# Designing a minibinder against a DUF1952 protein

A tryptophan on one of the target's helices is the landmark of this binding site, which also takes in neighboring strands and a glycine-rich tail. The target is a DUF1952 domain-containing protein from Chloroflexota, and the binder is a helical miniprotein of 77 residues.

Target sequence: MFERIVRGIPLWLFREYIEQIGAEGKDDGWLHGEGWRARLTQIEDFEIGSLRVGQVRLEFEGEADSVAGAMAALEPKLMRGGG

Starting binder: SSKEELKAKIYDKFKRLQEEMMAAAPPPPPPEAEEEAEEQAEAALELLSQLTEEQLEEILKKMGSPTEFIDLLAEFL

Folding the sequences together gives this model.
Amino acid sequence: MFERIVRGIPLWLFREYIEQIGAEGKDDGWLHGEGWRARLTQIEDFEIGSLRVGQVRLEFEGEADSVAGAMAALEPKLMRGGG
Amino acid sequence: SSKEELKAKIYDKFKRLQEEMMAAAPPPPPPEAEEEAEEQAEAALELLSQLTEEQLEEILKKMGSPTEFIDLLAEFL
Repeated sequence: MFERIVRGIPLWLFREYIEQIGAEGKDDGWLHGEGWRARLTQIEDFEIGSLRVGQVRLEFEGEADSVAGAMAALEPKLMRGGG
Repeated sequence: SSKEELKAKIYDKFKRLQEEMMAAAPPPPPPEAEEEAEEQAEAALELLSQLTEEQLEEILKKMGSPTEFIDLLAEFL
């Protein structure tokens, strides 16, 4: 299992990114891909002064190679704002 | 001054990165996302006044996404 906290990407967009790399949502609260699943959790906002920014906890579970592949496909979207 | 120029460049770049982030997703962002993004950019501009010119230059050079900008702010503040 892998876990990461990401700031500045809203949950609705983060979910879209996970779907773009091959996931499909199911009734169990997870997004399922080939050999892996991911869970996104909105957690307490990050705040400095008047700046409030959402934080999302990303969890990956599944076969190690499949998880590594999904994480690699996701990285460009996180580093380039979805590009 | 050069500090005010750096703040303006960072503000403009952050807004552009936010727009690019939202445009990469195929449905269009919800209406409140654009308002929230603007409010974040304005709040961030206020915080930039607390940073040195050197820190502002580093932010402008390193920021490639909204996440990287926020993380750099958190590091310096």

Every structure and every effect on binding described here is computed, not measured. Each step makes one or two mutations in the parent, meaning the best binder design so far.

## Step 1: M21→K/A25→N

Problem: What happens when lysine enters binder helix 1 and asparagine enters the following loop?

Solution: The variant is expected to be a much weaker binder, and the starting design remains the parent. M21 lies against target I9, L13 and G81, while A25 grazes the helix bearing target W12. The variant cannot be placed reliably, so its contacts are unknown. Burying a charge or crowding the loop could each be responsible.

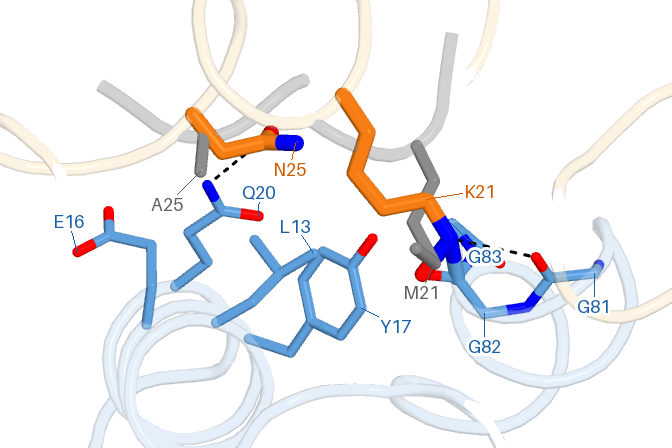
M21→K/A25→N near target L13, E16, Y17 and G81, with old side chains gray, new ones orange and target residues blue. Only one of the repeated predictions is pictured each time, with dashes for its possible hydrogen bonds; the text goes by what most predictions agree on, which may be fewer bonds.

## Step 2: M22→F/P26→D

Problem: How does an aromatic ring in helix 1 fare alongside an aspartate in the loop?

Solution: This pair is expected to make a stronger binder and becomes the parent. F22 rests against target W12, as methionine did. D26 replaces proline's packing against target E16 with a backbone hydrogen bond, and binder A25 settles against W12. Unlike proline, aspartate has a backbone NH to donate, which may help, but neither mutation is tested alone.

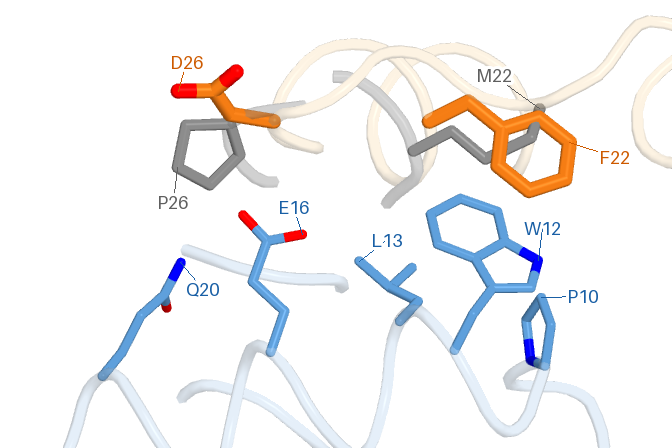
M22→F/P26→D with target W12, L13 and E16.

## Step 3: E20→Q

Problem: Does removing a negative charge from helix 1 matter?

Solution: Predicted binding is about the same, so the parent stays. Glutamate and glutamine both only brush target G81, which suggests that this charge has little to do at the interface.

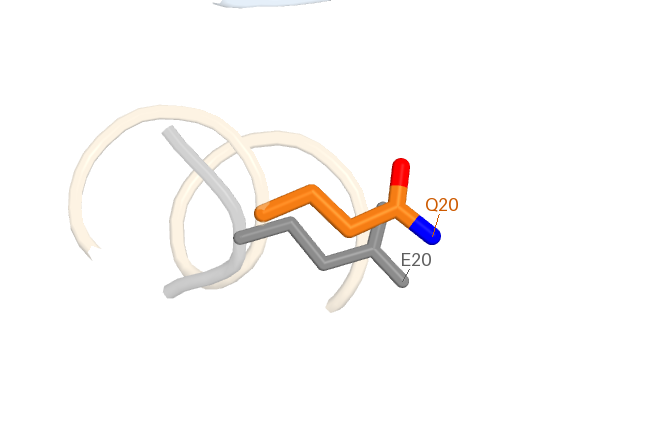
E20→Q, with no target residue close enough to be drawn.

## Step 4: P27→T

Problem: What follows from replacing this loop proline with threonine?

Solution: A stronger binder is expected, and T27 is carried forward. Proline hardly reached target W12, whereas threonine hydrogen-bonds to target E16 through both backbone and side chain. The backbones of binder M21 and A24 also gain hydrogen bonds to target Y17 and Q20, respectively. An NH and a hydroxyl suit a carboxylate well, and the new bonds apparently outweigh binder D26 now lying near the like-charged E16.

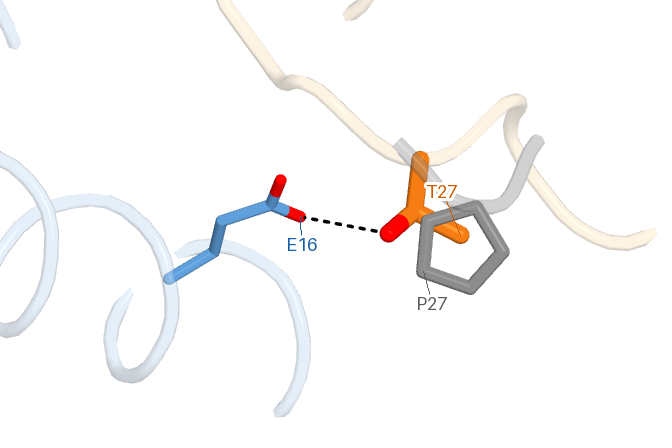
P27→T with target E16.

## Step 5: Q40→L

Problem: How does leucine compare with glutamine in helix 2?

Solution: The leucine variant is expected to be a weaker binder and is dropped. Q40 lies against target L51 and hydrogen-bonds to the backbone of target R52. Leucine keeps L51 and adds target V53, but cannot make that bond. Binder A43 and E46 also lose target S50, and binder T67 loses its packing against target R7. The glutamine probably helps hold helix 2 in position.

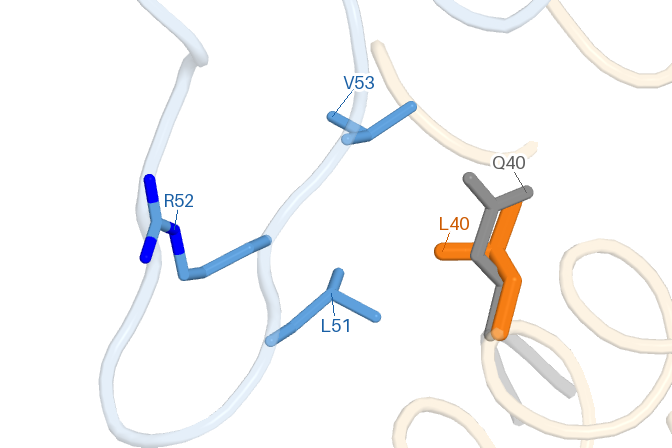
Q40→L with target L51, R52 and V53.

## Step 6: A44→L

Problem: What does a larger hydrophobic side chain do at this helix 2 position?

Solution: It is expected to give a much weaker binder, so alanine stays. A44 just reaches target L51, while leucine finds no lasting target contact and binder T67 loses its packing against target R7. These small changes do not explain so large a setback.

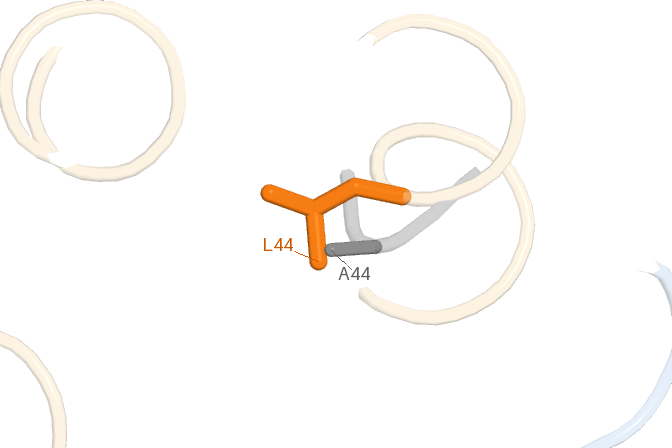
A44→L, with no target residue near enough to be shown.

## Step 7: A33→R

Problem: What is the effect of arginine early in helix 2?

Solution: The expected result is a weaker binder, and the parent is kept. Alanine sits against target W12, but arginine only skims it. Binder D26 gains a hydrogen bond to target Q20, yet the backbone bonds to target Y17 and Q20 disappear. A small side chain may let this region fit more closely around the tryptophan.

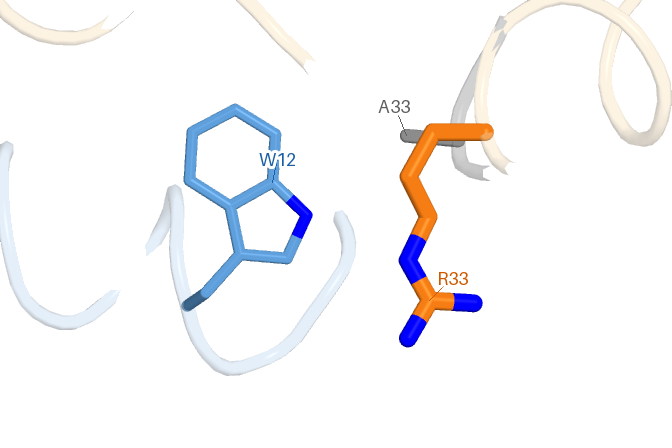
A33→R with target W12.

## Step 8: M21→Y/D26→Q

Problem: How does the design respond to tyrosine in helix 1 and a neutral amide in the loop?

Solution: It is expected to be a much weaker binder, and neither mutation is kept. Y21 retains methionine's contacts with target I9 and L13, adds packing against target Y17 and L78, and hydrogen-bonds to the L78 backbone. Q26 keeps the backbone bond to target E16 without the charge repulsion. These apparently favorable contacts do not account for the outcome, and the blame cannot be assigned to either mutation.

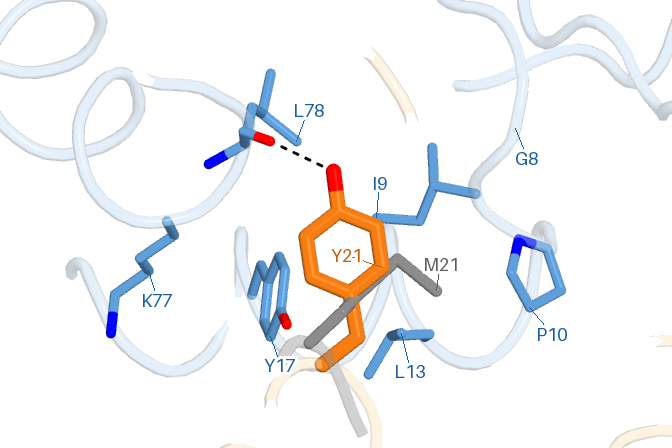
M21→Y with target I9, L13, Y17 and L78.

## Step 9: M21→P

Problem: What happens with proline at the same helix 1 position?

Solution: A weaker binder is expected, so methionine remains. Proline touches target L13 and G81 but gives up target I9 and the backbone bond to target Y17. Binder A24 also loses its bond to target Q20. Proline's short reach and tendency to distort helices are plausible causes.

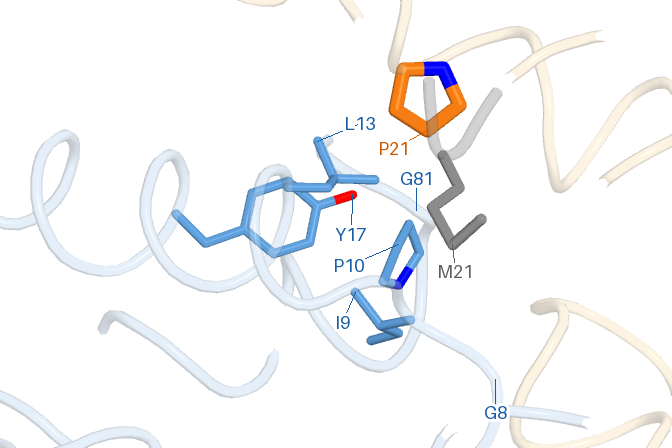
M21→P with target I9, L13, Y17 and G81.

## Step 10: D71→F

Problem: What comes of exchanging an acid in helix 4 for an aromatic ring?

Solution: This variant is expected to be a much weaker binder and is set aside. D71 forms a salt bridge with target R7, whereas phenylalanine makes no stable contact. Binder I70 also loses R7, and binder M21 loses target I9. The charge pair appears to anchor this side of the interface.

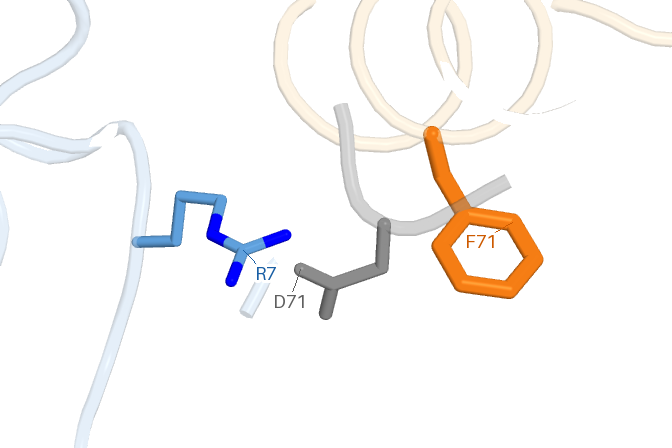
D71→F with target R7.

## Step 11: A25→L

Problem: How does added bulk fare in the loop just after helix 1?

Solution: Leucine is expected to make a much weaker binder, leaving the parent unchanged. Alanine rests against target W12, and leucine extends that contact to target L13 and E16. However, binder D26 and T27 both lose their backbone bonds to E16. The larger side chain probably props the loop away from its partner.

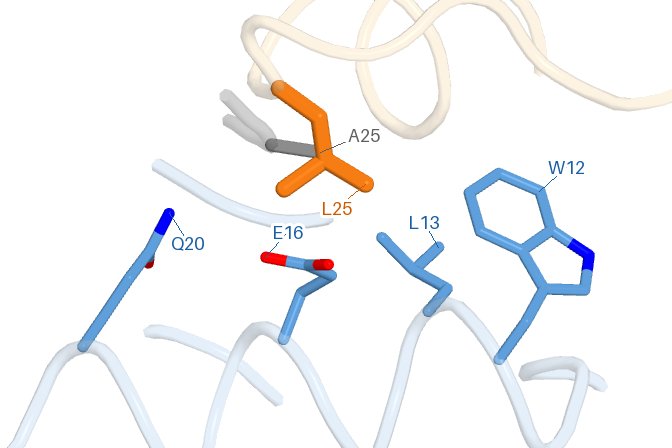
A25→L with target W12, L13, E16 and Q20.

## Step 12: P29→A

Problem: Does it matter whether this loop position holds proline or alanine?

Solution: The variant is expected to be a comparable binder, and P29 is retained. Both residues lie against target W12, so this contact does not seem to require the proline ring.

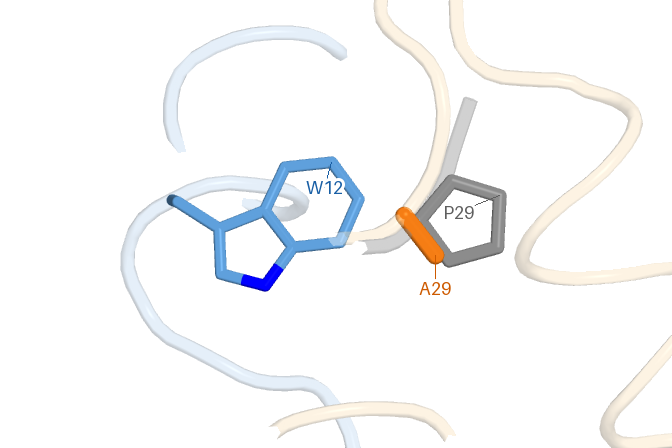
P29→A with target W12.

## Step 13: E20→K

Problem: What does reversing this charge on helix 1 do?

Solution: Little change in binding is predicted, and the parent stands. Glutamate has no persistent target contact, and lysine only grazes target R80 and G81. Together with step 3, this suggests a peripheral position that tolerates either charge or none.

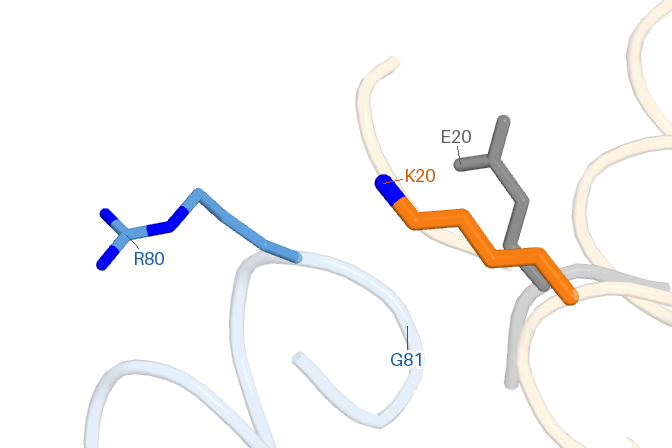
E20→K with target R80 and G81.

## Step 14: A25→G

Problem: What happens when the loop residue after helix 1 loses its side chain?

Solution: The variant is expected to be a much stronger binder and becomes the parent. Glycine gives up alanine's packing against target W12 and only brushes target L13, E16, Y17 and Q20. The gains come from its neighbors: binder M21 reaches target P10, and binder D26 hydrogen-bonds to target Q20. Glycine's small size or backbone freedom probably lets the loop seat better, consistent with the setbacks involving leucine and asparagine here.

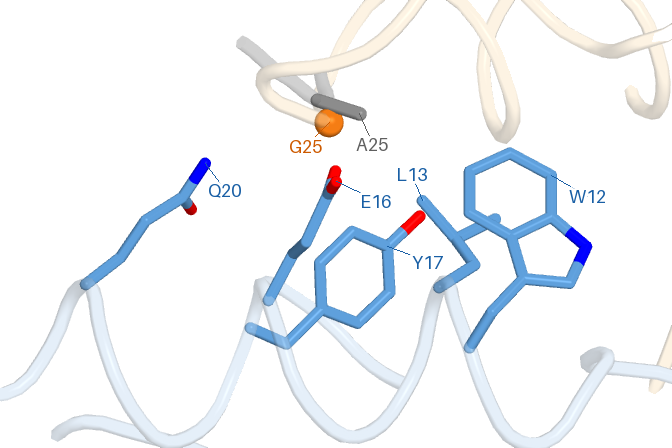
A25→G with target W12, L13, E16, Y17 and Q20.

## Step 15: M21→F

Problem: How does phenylalanine compare with methionine at this helix 1 position?

Solution: It is expected to give a weaker binder, so M21 stays. The ring keeps target I9 and adds packing against target Y17, L78 and R80, but leaves target P10 and L13. Binder F22 loses L13 too. Since every variant that replaces M21 falls behind, its flexible, unbranched, nonpolar chain seems to fit this spot particularly well.

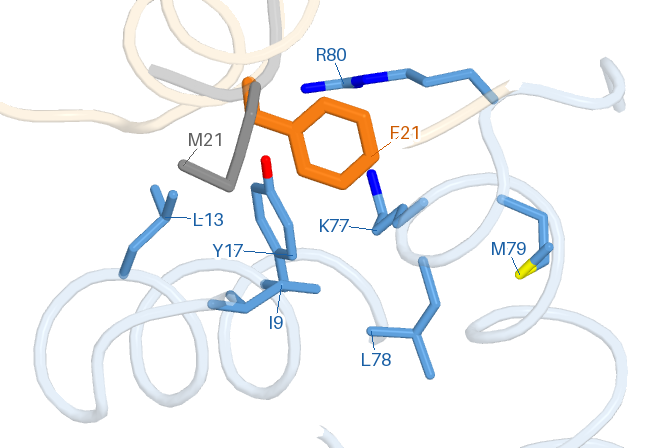
M21→F with target I9, L13, Y17, L78 and R80.

## Step 16: A43→S

Problem: What does adding a hydroxyl to this helix 2 alanine change?

Solution: A binder of similar strength is expected, and serine is not adopted. It preserves alanine's packing against target S50 and L51 and adds hydrogen bonds to the backbone and side chain of S50. Those bonds may only repay the cost of taking the polar groups out of water.

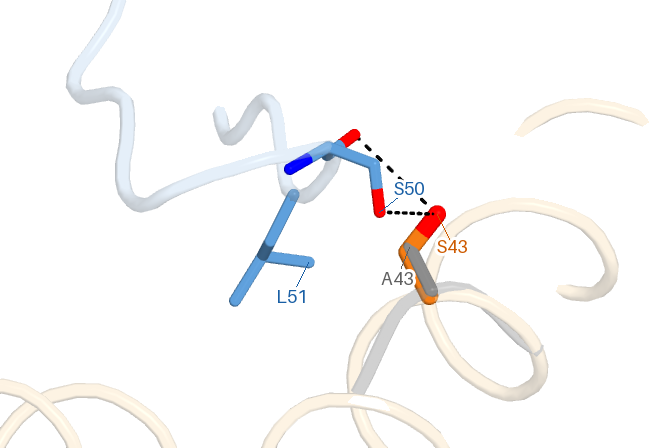
A43→S with target S50 and L51.

## Step 17: A24→K/I70→L

Problem: What results from lysine at the end of helix 1 together with leucine in helix 4?

Solution: Predicted binding is essentially unchanged, so the parent is kept. K24 retains alanine's contacts with target Y17 and Q20 and adds a hydrogen bond to the backbone of target P76. L70 keeps target R7 and V53 but loses target F46, and binder Q40 loses its bond to target R52. Gains and losses may cancel, though the two mutations are not separated.

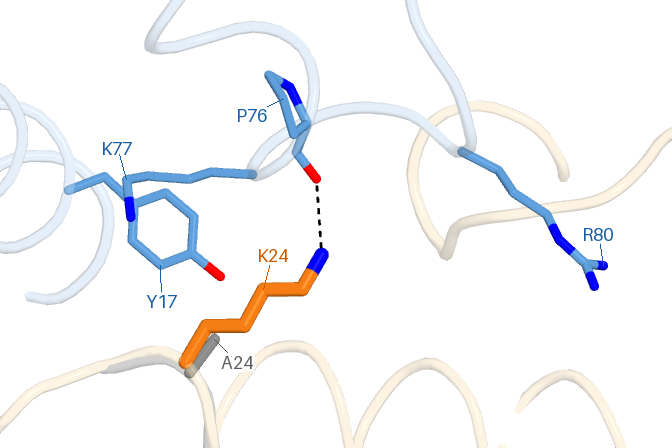
A24→K with target Y17, P76, K77 and R80.

## Step 18: F22→I

Problem: How does a branched aliphatic side chain fare in place of the ring in helix 1?

Solution: The isoleucine variant is expected to be a weaker binder and is discarded. F22 lies against target W12 and L13, which isoleucine scarcely reaches. Binder M21 trades target P10 for G81, and binder A24 loses target Y17. Reach probably matters here, since the longer methionine also made contact with W12.

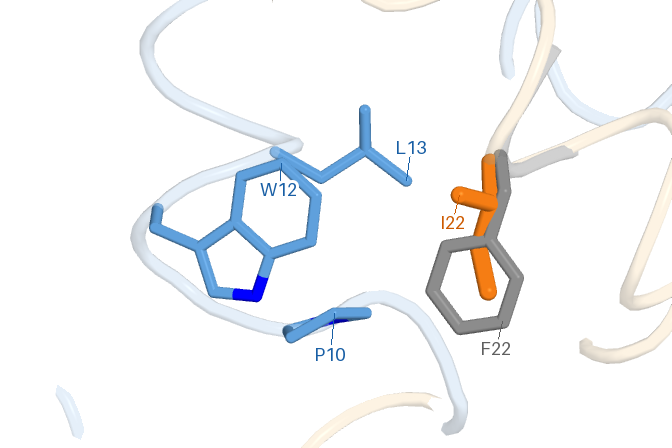
F22→I with target P10, W12 and L13.

## Step 19: L73→R

Problem: What happens when arginine replaces a leucine in helix 4?

Solution: A much weaker binder is expected, and leucine is retained. L73 only brushes target I48 and L51. Arginine makes fuller contact with I48, but binder A74 loses target F46. A charge probably suits this hydrophobic patch poorly, and it may also disturb the binder's own packing.

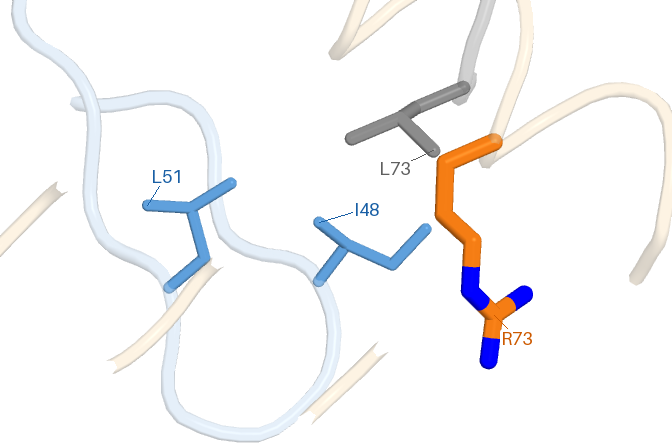
L73→R with target I48 and L51.

## The final design: M22→F/A25→G/P26→D/P27→T

The best design combines the mutations of steps 2, 4 and 14. It is expected to be a much stronger binder than the start, and its interface is predicted with confidence.

Final binder: SSKEELKAKIYDKFKRLQEEMFAAGDTPPPPEAEEEAEEQAEAALELLSQLTEEQLEEILKKMGSPTEFIDLLAEFL

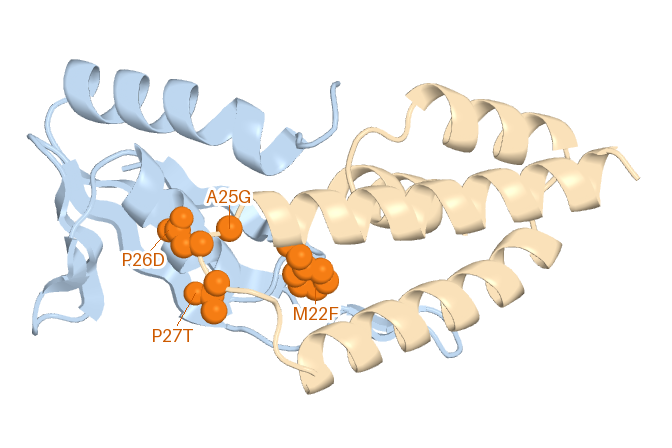
The final complex, with the target pale blue, the binder pale orange and the side chains that differ from the start as orange spheres.

## What this target wants from a binder

Along the target helix bearing W12, the predictions favor close fit over bulk. Binder position 21 does best with methionine against target I9, P10 and L13, and position 22 with phenylalanine against target W12 and L13. The loop does best with glycine at 25, followed by residues such as D26 and T27 that offer hydrogen bonds to target E16 and Q20.

Along the target strands, the predictions favor keeping two polar anchors: binder Q40 for the backbone of target R52, and binder D71 for target R7. Around them, nonpolar binder residues L47, I70, A74 and L77 cover target F46, I48, L51 and V53. Binder positions 20, 29 and 43 tolerate the substitutions tried.

The predictions argue against large side chains at binder positions 25, 33 and 44, aromatic rings or proline at 21, isoleucine at 22, arginine at 73, and hydrophobic replacements for either polar anchor.